# Fitting a minibinder to a YokE-like PH domain

Exposed β-strands pose a mixed chemical problem. At this site, valines and tyrosines lie among charged side chains and backbone groups that can hydrogen bond with water, so a binder must repay the cost of any water it displaces. The target is a YokE-like PH domain-containing protein from Amycolatopsis, and its partner is a 65-residue minibinder.

Target sequence: MPMPANARERCREFLEDGEVIQYLIPGISLYVDGVRTRAAFFIVVTDRAITVLYGGRFRRYSPKAVYDRVSRRTEIGPVEVHPSLGPVLSFARLHLEIDEEYVSAVRAANLEGAHDLPPDPLPDL

Starting binder: NPNKGFNYSDPEDTFIVGVIAARLSPRERRRFIRRVLRSMRRQGYSEEQVRRLVREIREFVRRHQ

Structure prediction before any mutation:
Amino acid sequence: MPMPANARERCREFLEDGEVIQYLIPGISLYVDGVRTRAAFFIVVTDRAITVLYGGRFRRYSPKAVYDRVSRRTEIGPVEVHPSLGPVLSFARLHLEIDEEYVSAVRAANLEGAHDLPPDPLPDL
Amino acid sequence: NPNKGFNYSDPEDTFIVGVIAARLSPRERRRFIRRVLRSMRRQGYSEEQVRRLVREIREFVRRHQ
């Protein structure tokens, strides 16, 4: 689904003051909690957490409610590319179709969250 | 407000409400339900409609525990 022009600002209404959005990934559900349901969702990866916002049905691409909020370290996915559906990810008991352009953001968010600390040696930045 | 966009007359929105409620701890769920009630009343739903939805949410939670 296309990203609305003001999506970041609308999503901020559901976040804490000063919370920094690192990635914003829109998708359309195939399943919600095992039930076949098509609805919009926004995966909002921040410096503090991963917040999943329910975006309603069909022509509504605007965040309506917090569906889930989990640790920033939680893995999003896996992402599987299906012949007829394209990229599909699993997260927060959702199965979402996402556009190809967001696959790299999912992988970057996971890499950053999974590598929360090298124990030793400390990387030089 | 995490509930500000729900349409409580839409079965798909109320399904999402149920899924959210089922994942919450008992304390968080009570707080969430209070927010749902407040939101419904602000939107002009009758007390009968409010009671019916709360009953549906609680039944949904029971089935999914």
């Amino acid at each position: 689904m296309p990203m609305p022009a003001n999506a970041r600002e609308r999503c901020r209404e559901f976040l804490e003051d000063g919370e920094v959005i690192q990635y914003l990934i829109p998708g359309i559900s195939l399943y919600v909690d095992g039930v076949r349901t098509r609805a919009a969702f926004f995966i909002v990866v921040t410096d503090r957490a991963i917040t999943v916002l329910y975006g309603g049905r069909f022509r509504r691409y605007s965040p309506k409610a917090v569906y889930d909020r989990v640790s920033r370290r939680t893995e999003i996915g896996p992402v599987e590319v299906h012949p007829s559906l394209g990229p599909v990810l699993s997260f927060a008991r959702l199965h979402l179709e996402i556009d190809e352009e967001y696959v790299s953001a999912v992988r970057a968010a996971n890499l950053e969250g999974a590598h929360d600390l090298p124990p030793d040696p400390l990387p030089d930045l | 407000n995490p509930n500000k966009g729900f349409n409580y007359s839409d079965p798909e929105d109320t399904f999402i409400v149920g899924v959210i409620a089922a994942r919450l701890s008992p304390r968080e769920r009570r707080r969430f339900i209070r927010r749902v009630l407040r939101s419904m009343r602000r939107q002009g739903y009758s007390e009968e409609q409010v009671r019916r939805l709360v009953r549906e949410i609680r039944e949904f939670v029971r089935r999914h525990q």

All structures and binding effects described here are computed predictions, and none has been measured. Each mutant is made from the template, meaning the best design so far, and is compared with it.

## The N-terminal loop and the first helix

If the binder changes glycine 5 to tryptophan, its complex with the target is predicted to form less readily. In the template, Gly5 lies in the N-terminal loop and shares a backbone hydrogen bond with target Lys64. The mutant cannot be placed reliably on the target, so its contacts are unknown. Glycine's small size and flexibility may help the loop approach the strand.

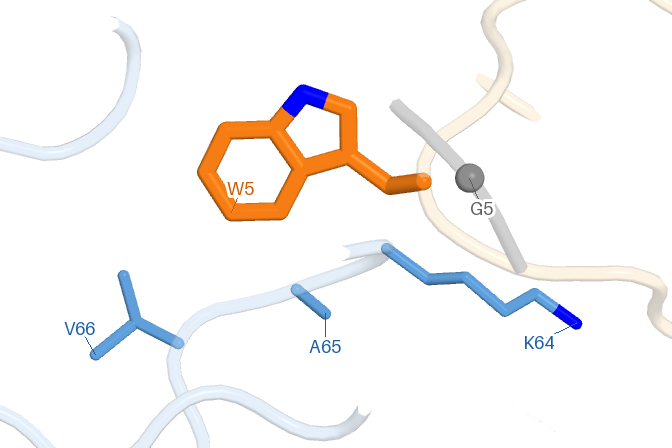
Glycine 5 (gray) to tryptophan (orange) is overlaid on the template's pose beside target Lys64, Ala65 and Val66 (blue). The close-ups each come from a single predicted structure, whose polar contacts are dashed; the discussion ignores those that don't recur across predictions.

Carrying aspartate 13 to isoleucine, the binder makes a weaker predicted interaction than the template. Asp13, in the first helix, rests against target Tyr54, hydrogen bonds to it and forms a salt bridge with target Lys64. No dependable pose emerges for the mutant, but isoleucine can supply neither polar interaction, which plausibly explains the loss.

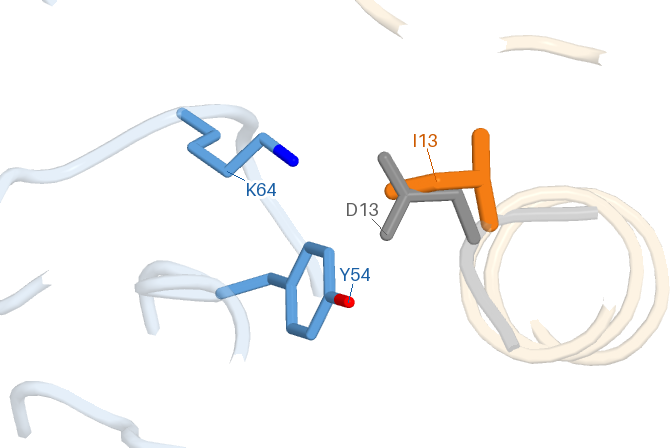
Aspartate 13 to isoleucine is overlaid on the template's pose, with target Tyr54 and Lys64.

With isoleucine 16 to phenylalanine, predicted affinity probably sinks below the template's. Ile16 reaches from the first helix into a hydrophobic patch formed by target Val32, Tyr54 and Tyr67. The mutant's binding mode is uncertain. Since phenylalanine is also hydrophobic, the likely difficulty is the size and shape of its rigid ring.

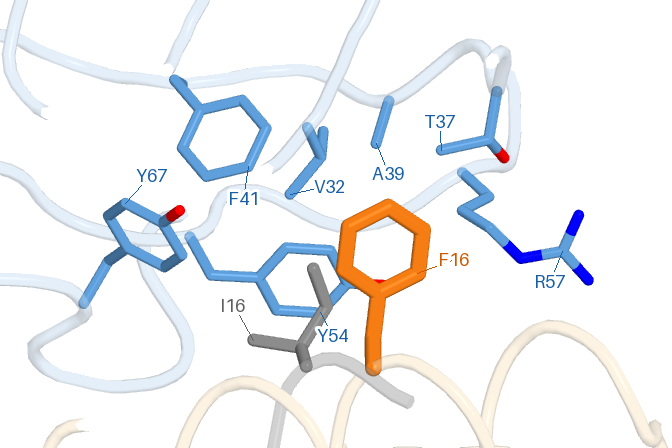
Isoleucine 16 to phenylalanine appears among target residues including Val32, Tyr54 and Tyr67.

Relative to the template, changing glutamate 12 to arginine, aspartate 13 to leucine and isoleucine 16 to glutamate greatly weakens the predicted association. No reliable complex results, and each change is suspect. Arg12 replaces a salt bridge to target Arg57 with a like charge, Leu13 cannot make the aspartate's polar contacts, and Glu16 would bring charge into the hydrophobic patch.

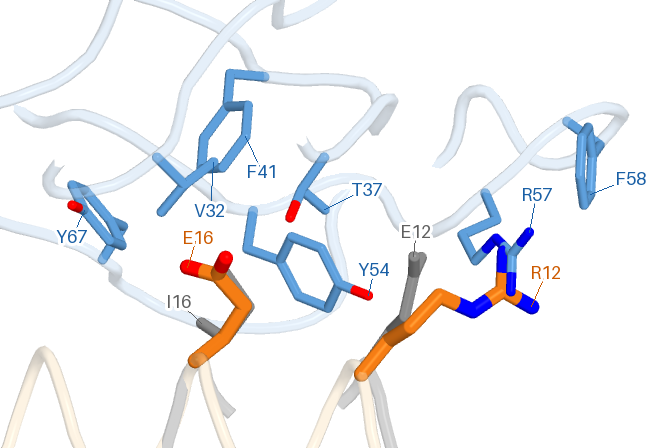
Isoleucine 16 to glutamate and glutamate 12 to arginine are overlaid on the template's pose near target Val32, Tyr54, Arg57 and Tyr67.

If the binder changes glutamate 12 to leucine, the complex is predicted to form far more readily. Glu12 leans on target Arg57 and pairs with its charge. Leu12 still lies against that arginine, but also reaches target Ala39 and Tyr54, while binder Asp10 takes up a salt bridge with Arg57. The binder thus seems to gain nonpolar packing without leaving the target's charge unpaired. This mutant becomes the template.

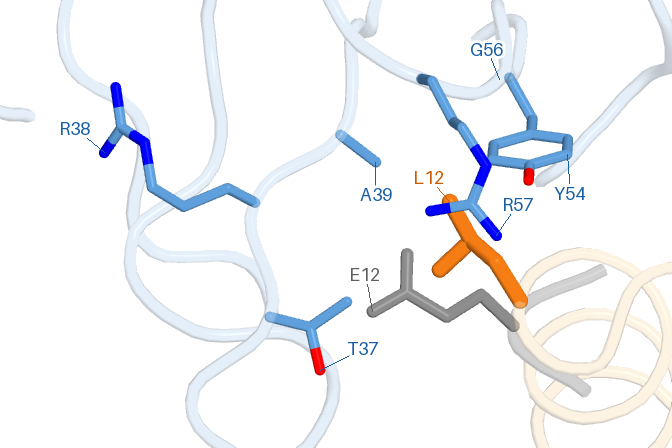
Glutamate 12 to leucine is shown with target Ala39, Tyr54 and Arg57.

## The flanks of the interface and the Arg57 patch

Carrying arginine 23 to glutamine, the binder is expected to hold the target more weakly. Both residues hydrogen bond from the first helix to the backbone of target Tyr67, but the shorter, neutral glutamine loses the packing and salt bridge with target Asp68. Backbone bonds from binder Pro2 and Gly5 also disappear, as does binder Ile16's contact with Tyr67, so the cost may extend beyond one charge pair.

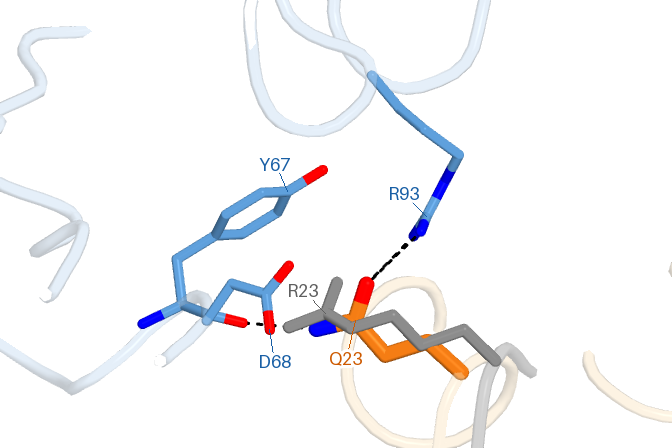
Arginine 23 to glutamine is shown with target Tyr67, Asp68 and Arg93.

With asparagine 3 to valine, predicted affinity probably stays level. Asn3 only grazes target Ala65, and Val3 only grazes target Lys64. The loop trades contacts: binder Pro2 moves from target Val66 to Phe14, and binder Lys4 replaces Gly5 in pairing with the Lys64 backbone. These exchanges apparently cancel, and the template is kept.

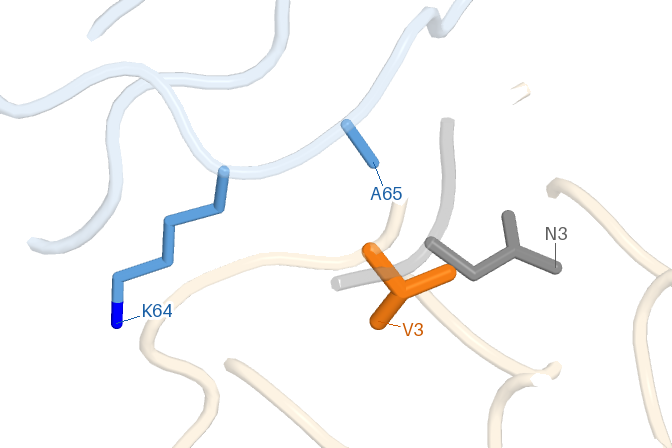
Asparagine 3 to valine appears beside target Lys64 and Ala65.

Together, proline 2 to arginine, lysine 4 to alanine and leucine 12 to valine weaken the modelled association. Arg2 gives up proline's backbone bond and packing with target Val66. Ala4 lacks lysine's salt bridge to target Glu13 and its contact with Phe14. Val12 reaches only target Arg57. With losses in both loop and helix, no single change can be blamed.

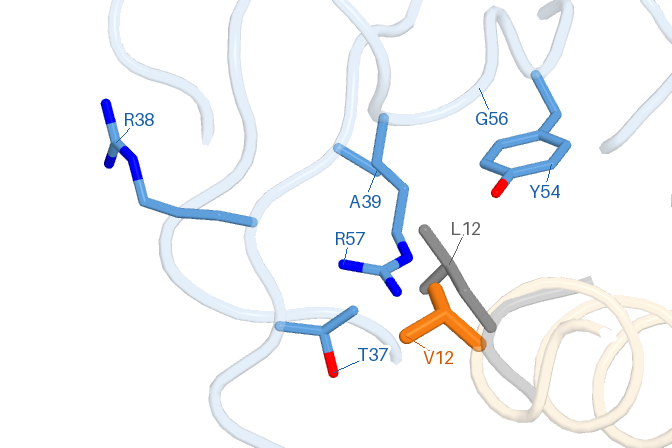
Leucine 12 to valine is shown near target Ala39, Tyr54 and Arg57.

If the binder changes leucine 12 to valine, arginine 35 to glutamate and leucine 37 to alanine, the complex is expected to form less readily. Val12 again misses target Ala39 and Tyr54, and binder Val19 loses target Val32. Valine may simply be too short. However, positions 35 and 37, in the second helix, could affect the binder's fold even though neither makes lasting contact with the target.

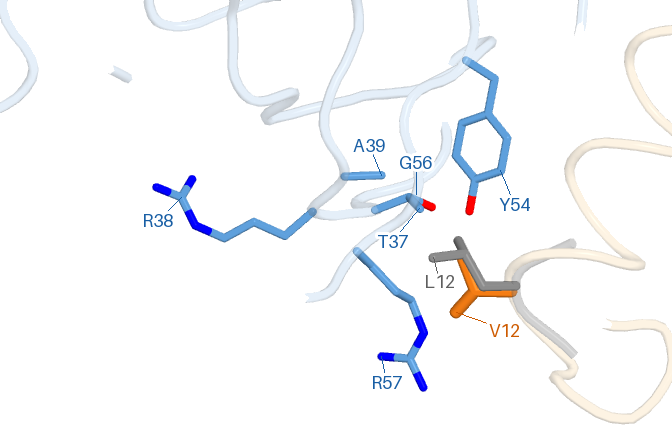
This mutant's leucine 12 to valine change appears with target Ala39, Tyr54 and Arg57.

Carrying phenylalanine 6 to leucine, leucine 12 to glutamate and arginine 23 to asparagine, the binder makes a weaker predicted interaction. Leu6 preserves the loop's packing against target Tyr54 and Ala65. Glu12 regains its salt bridge to target Arg57 and hydrogen bonds to Thr37, but loses Ala39 and Tyr54. Asn23 turns from target Tyr67 and Asp68 to Asp33 and Arg93. The new polar bonds apparently fail to repay what is lost, perhaps because water already serves such groups well.

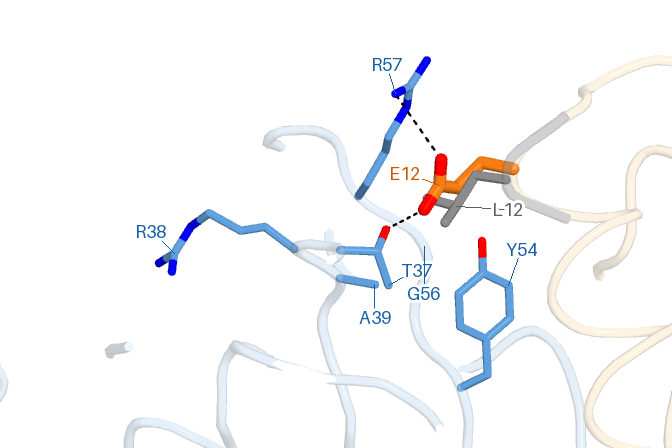
Leucine 12 to glutamate is shown with target Thr37, Ala39, Tyr54 and Arg57.

## Along the strand from Lys64 to Tyr67

With phenylalanine 6 to tyrosine, computed affinity probably falls below the template's. Either ring lies against target Tyr54 and Ala65, so the contacts do not explain the difference. One possibility is that the added hydroxyl sheds water without finding a partner.

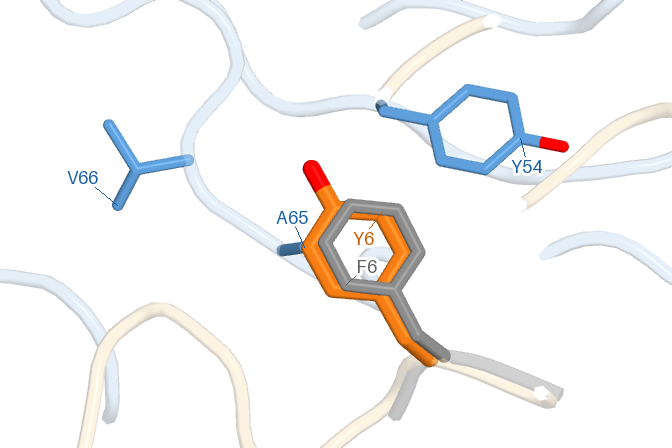
Phenylalanine 6 to tyrosine appears with target Tyr54, Ala65 and Val66.

Changing asparagine 3 to isoleucine, lysine 4 to alanine and isoleucine 20 to lysine greatly weakens the predicted association. Neither Ile3 nor Ala4 holds a steady contact, so Lys4's grip on target Glu13 and Phe14 is gone. In the first helix, Lys20 exchanges packing against target Tyr67 for a hydrogen bond to the Val66 backbone. The lost charge pair and the lost hydrophobic contact may both contribute.

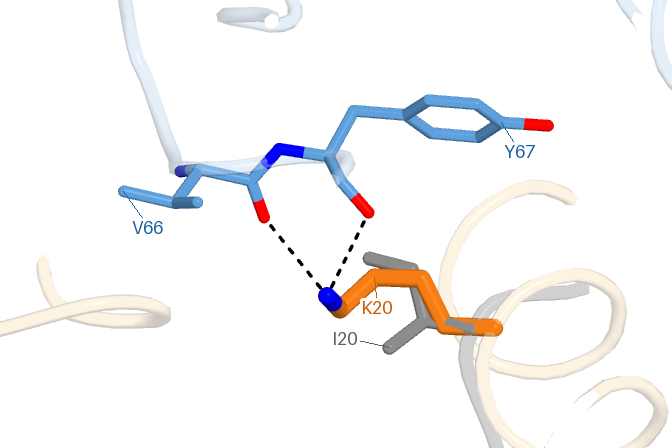
Isoleucine 20 to lysine is shown beside target Val66 and Tyr67.

If the binder changes phenylalanine 6 to valine, the complex is predicted to form about as readily. Valine leaves target Tyr54 and merely brushes Lys64 and Ala65. Meanwhile, binder Lys4 gains contacts with target Glu13, and binder Asp13 settles against target Lys64, which may compensate. The ring appears dispensable, but the template stays as it is.

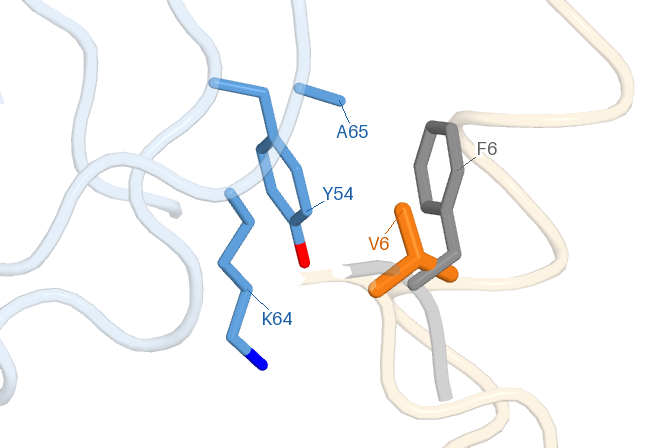
Phenylalanine 6 to valine appears with target Tyr54, Lys64 and Ala65.

Carrying proline 2 to leucine, asparagine 3 to valine and phenylalanine 6 to valine, the binder makes a stronger predicted interaction than the template. Leu2 keeps the backbone bond and packing with target Val66, while Val3 rests on target Ala65 and Val6 on target Lys64. Binder Asn1 now hydrogen bonds to the backbone of target Glu13 and touches Phe14, although binder Gly5 loses its backbone bond and Arg23 leaves target Asp68.

Each valine is about neutral alone, and Leu2 is never tested alone, so the gain could come from leucine or from the combination reseating the loop. All three changes enter the template.

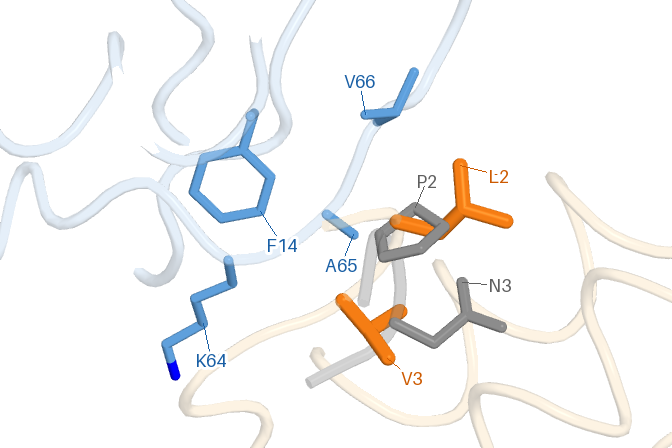
Proline 2 to leucine and asparagine 3 to valine are shown with target Phe14, Lys64, Ala65 and Val66.

## The N-terminus and the helical face

With leucine 2 to tyrosine, isoleucine 20 to methionine and phenylalanine 60 to tyrosine, predicted affinity probably sinks far below the template's. Tyr2 retains the contacts with target Val66, Met20 touches target Ala65 as well as Tyr67, and Tyr60, in the third helix, gains a hydrogen bond to target Asp33. These local contacts do not explain the drop. Elsewhere, binder Asn1 and Lys4 lose part of their hold on target Glu13 and Phe14, suggesting a disturbed N-terminus.

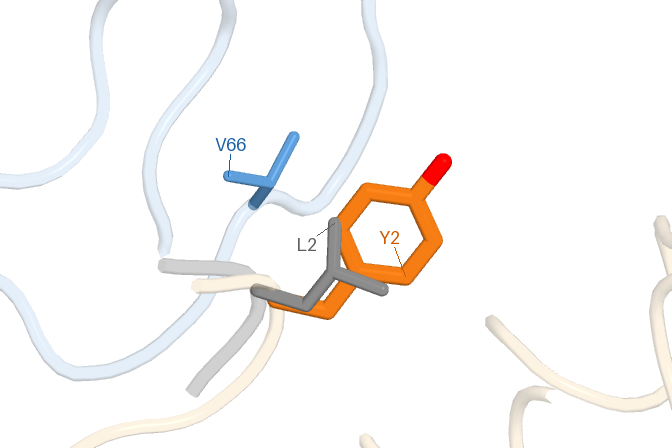
Leucine 2 to tyrosine appears beside target Val66.

Relative to the template, asparagine 1 to methionine, isoleucine 16 to arginine and arginine 23 to proline greatly weaken the computed association. In this template, Asn1 holds target Glu13 and Phe14, while Arg23 pairs with target Asp33 and hydrogen bonds to Tyr67. The mutant has no trustworthy pose. Arg16 would put charge into the hydrophobic patch, and Pro23 lacks arginine's polar groups and may distort the helix, but the three effects cannot be separated.

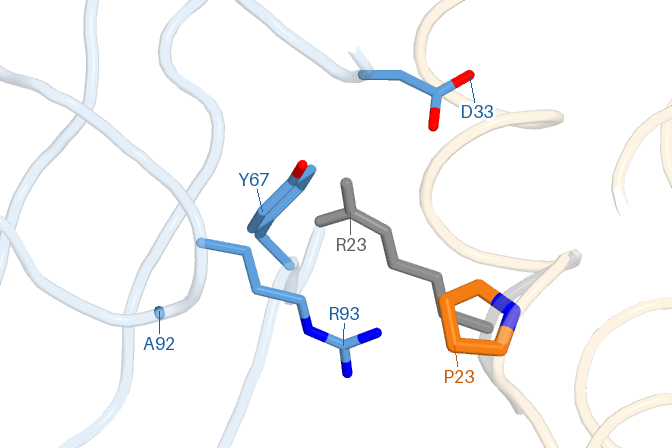
Arginine 23 to proline is overlaid on the template's pose, with target Asp33, Tyr67 and Arg93.

If the binder changes valine 17 to isoleucine, the complex is expected to form about as readily. Neither side chain at this first-helix position steadily touches the target, which probably explains the tolerance. Binder Arg23 regains a salt bridge with target Asp68 without evident benefit, and the change is not kept.

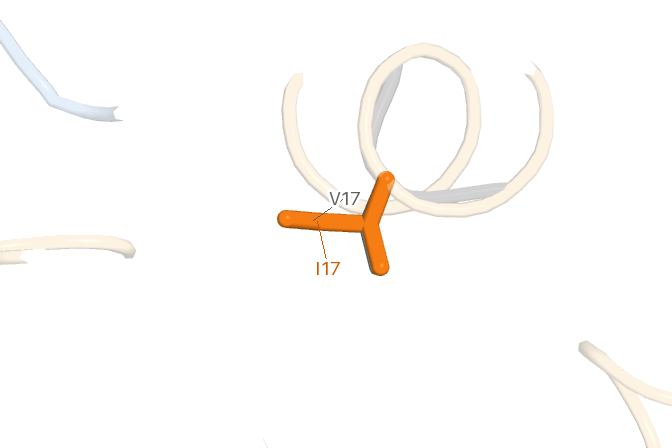
Valine 17 to isoleucine is shown with no target residue close enough to draw.

## What the target's surface asks for

The best design carries proline 2 to leucine, asparagine 3 to valine, phenylalanine 6 to valine and glutamate 12 to leucine. It is predicted to bind far better than the start, with a confidently modelled interface.

Final binder: NLVKGVNYSDPLDTFIVGVIAARLSPRERRRFIRRVLRSMRRQGYSEEQVRRLVREIREFVRRHQ

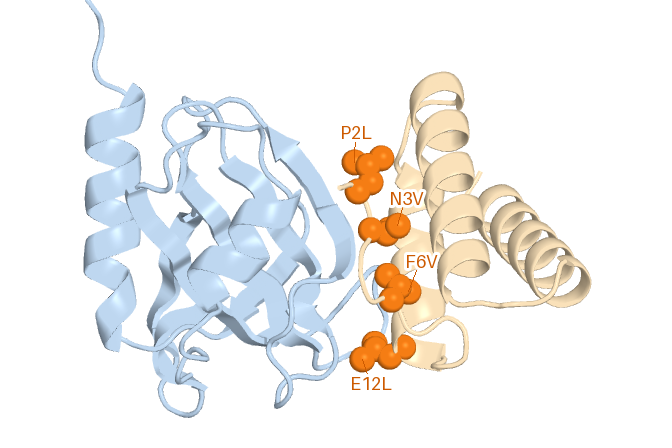
The final complex shows the target in pale blue and the binder in pale orange, with side chains that differ from the start as orange spheres.

The predictions favor a first helix with a well-fitted hydrophobic face. Leucine at position 12, against target Ala39 and Arg57, has the clearest support. Isoleucine at 16 suits target Val32, Tyr54 and Tyr67, and binder Phe15, Val19 and Ile20 extend that face, though none of these three is tested alone. Around it, the favored designs keep complementary polar residues: Asp13 for target Tyr54 and Lys64, Asp10 for target Arg57, and Arg23 for target Asp33 or Asp68.

In the loop, the predictions favor Leu2, Val3 and Val6 as a set along target Lys64 to Val66, with glycine at 5 and with Asn1 and Lys4 meeting target Glu13 and Phe14. They disfavor tryptophan at 5, tyrosine at 6, phenylalanine at 16 and loss of the charge at 13 or 23. Combined mutants also caution, less directly, against valine at 12 and against charge at 16 or 20.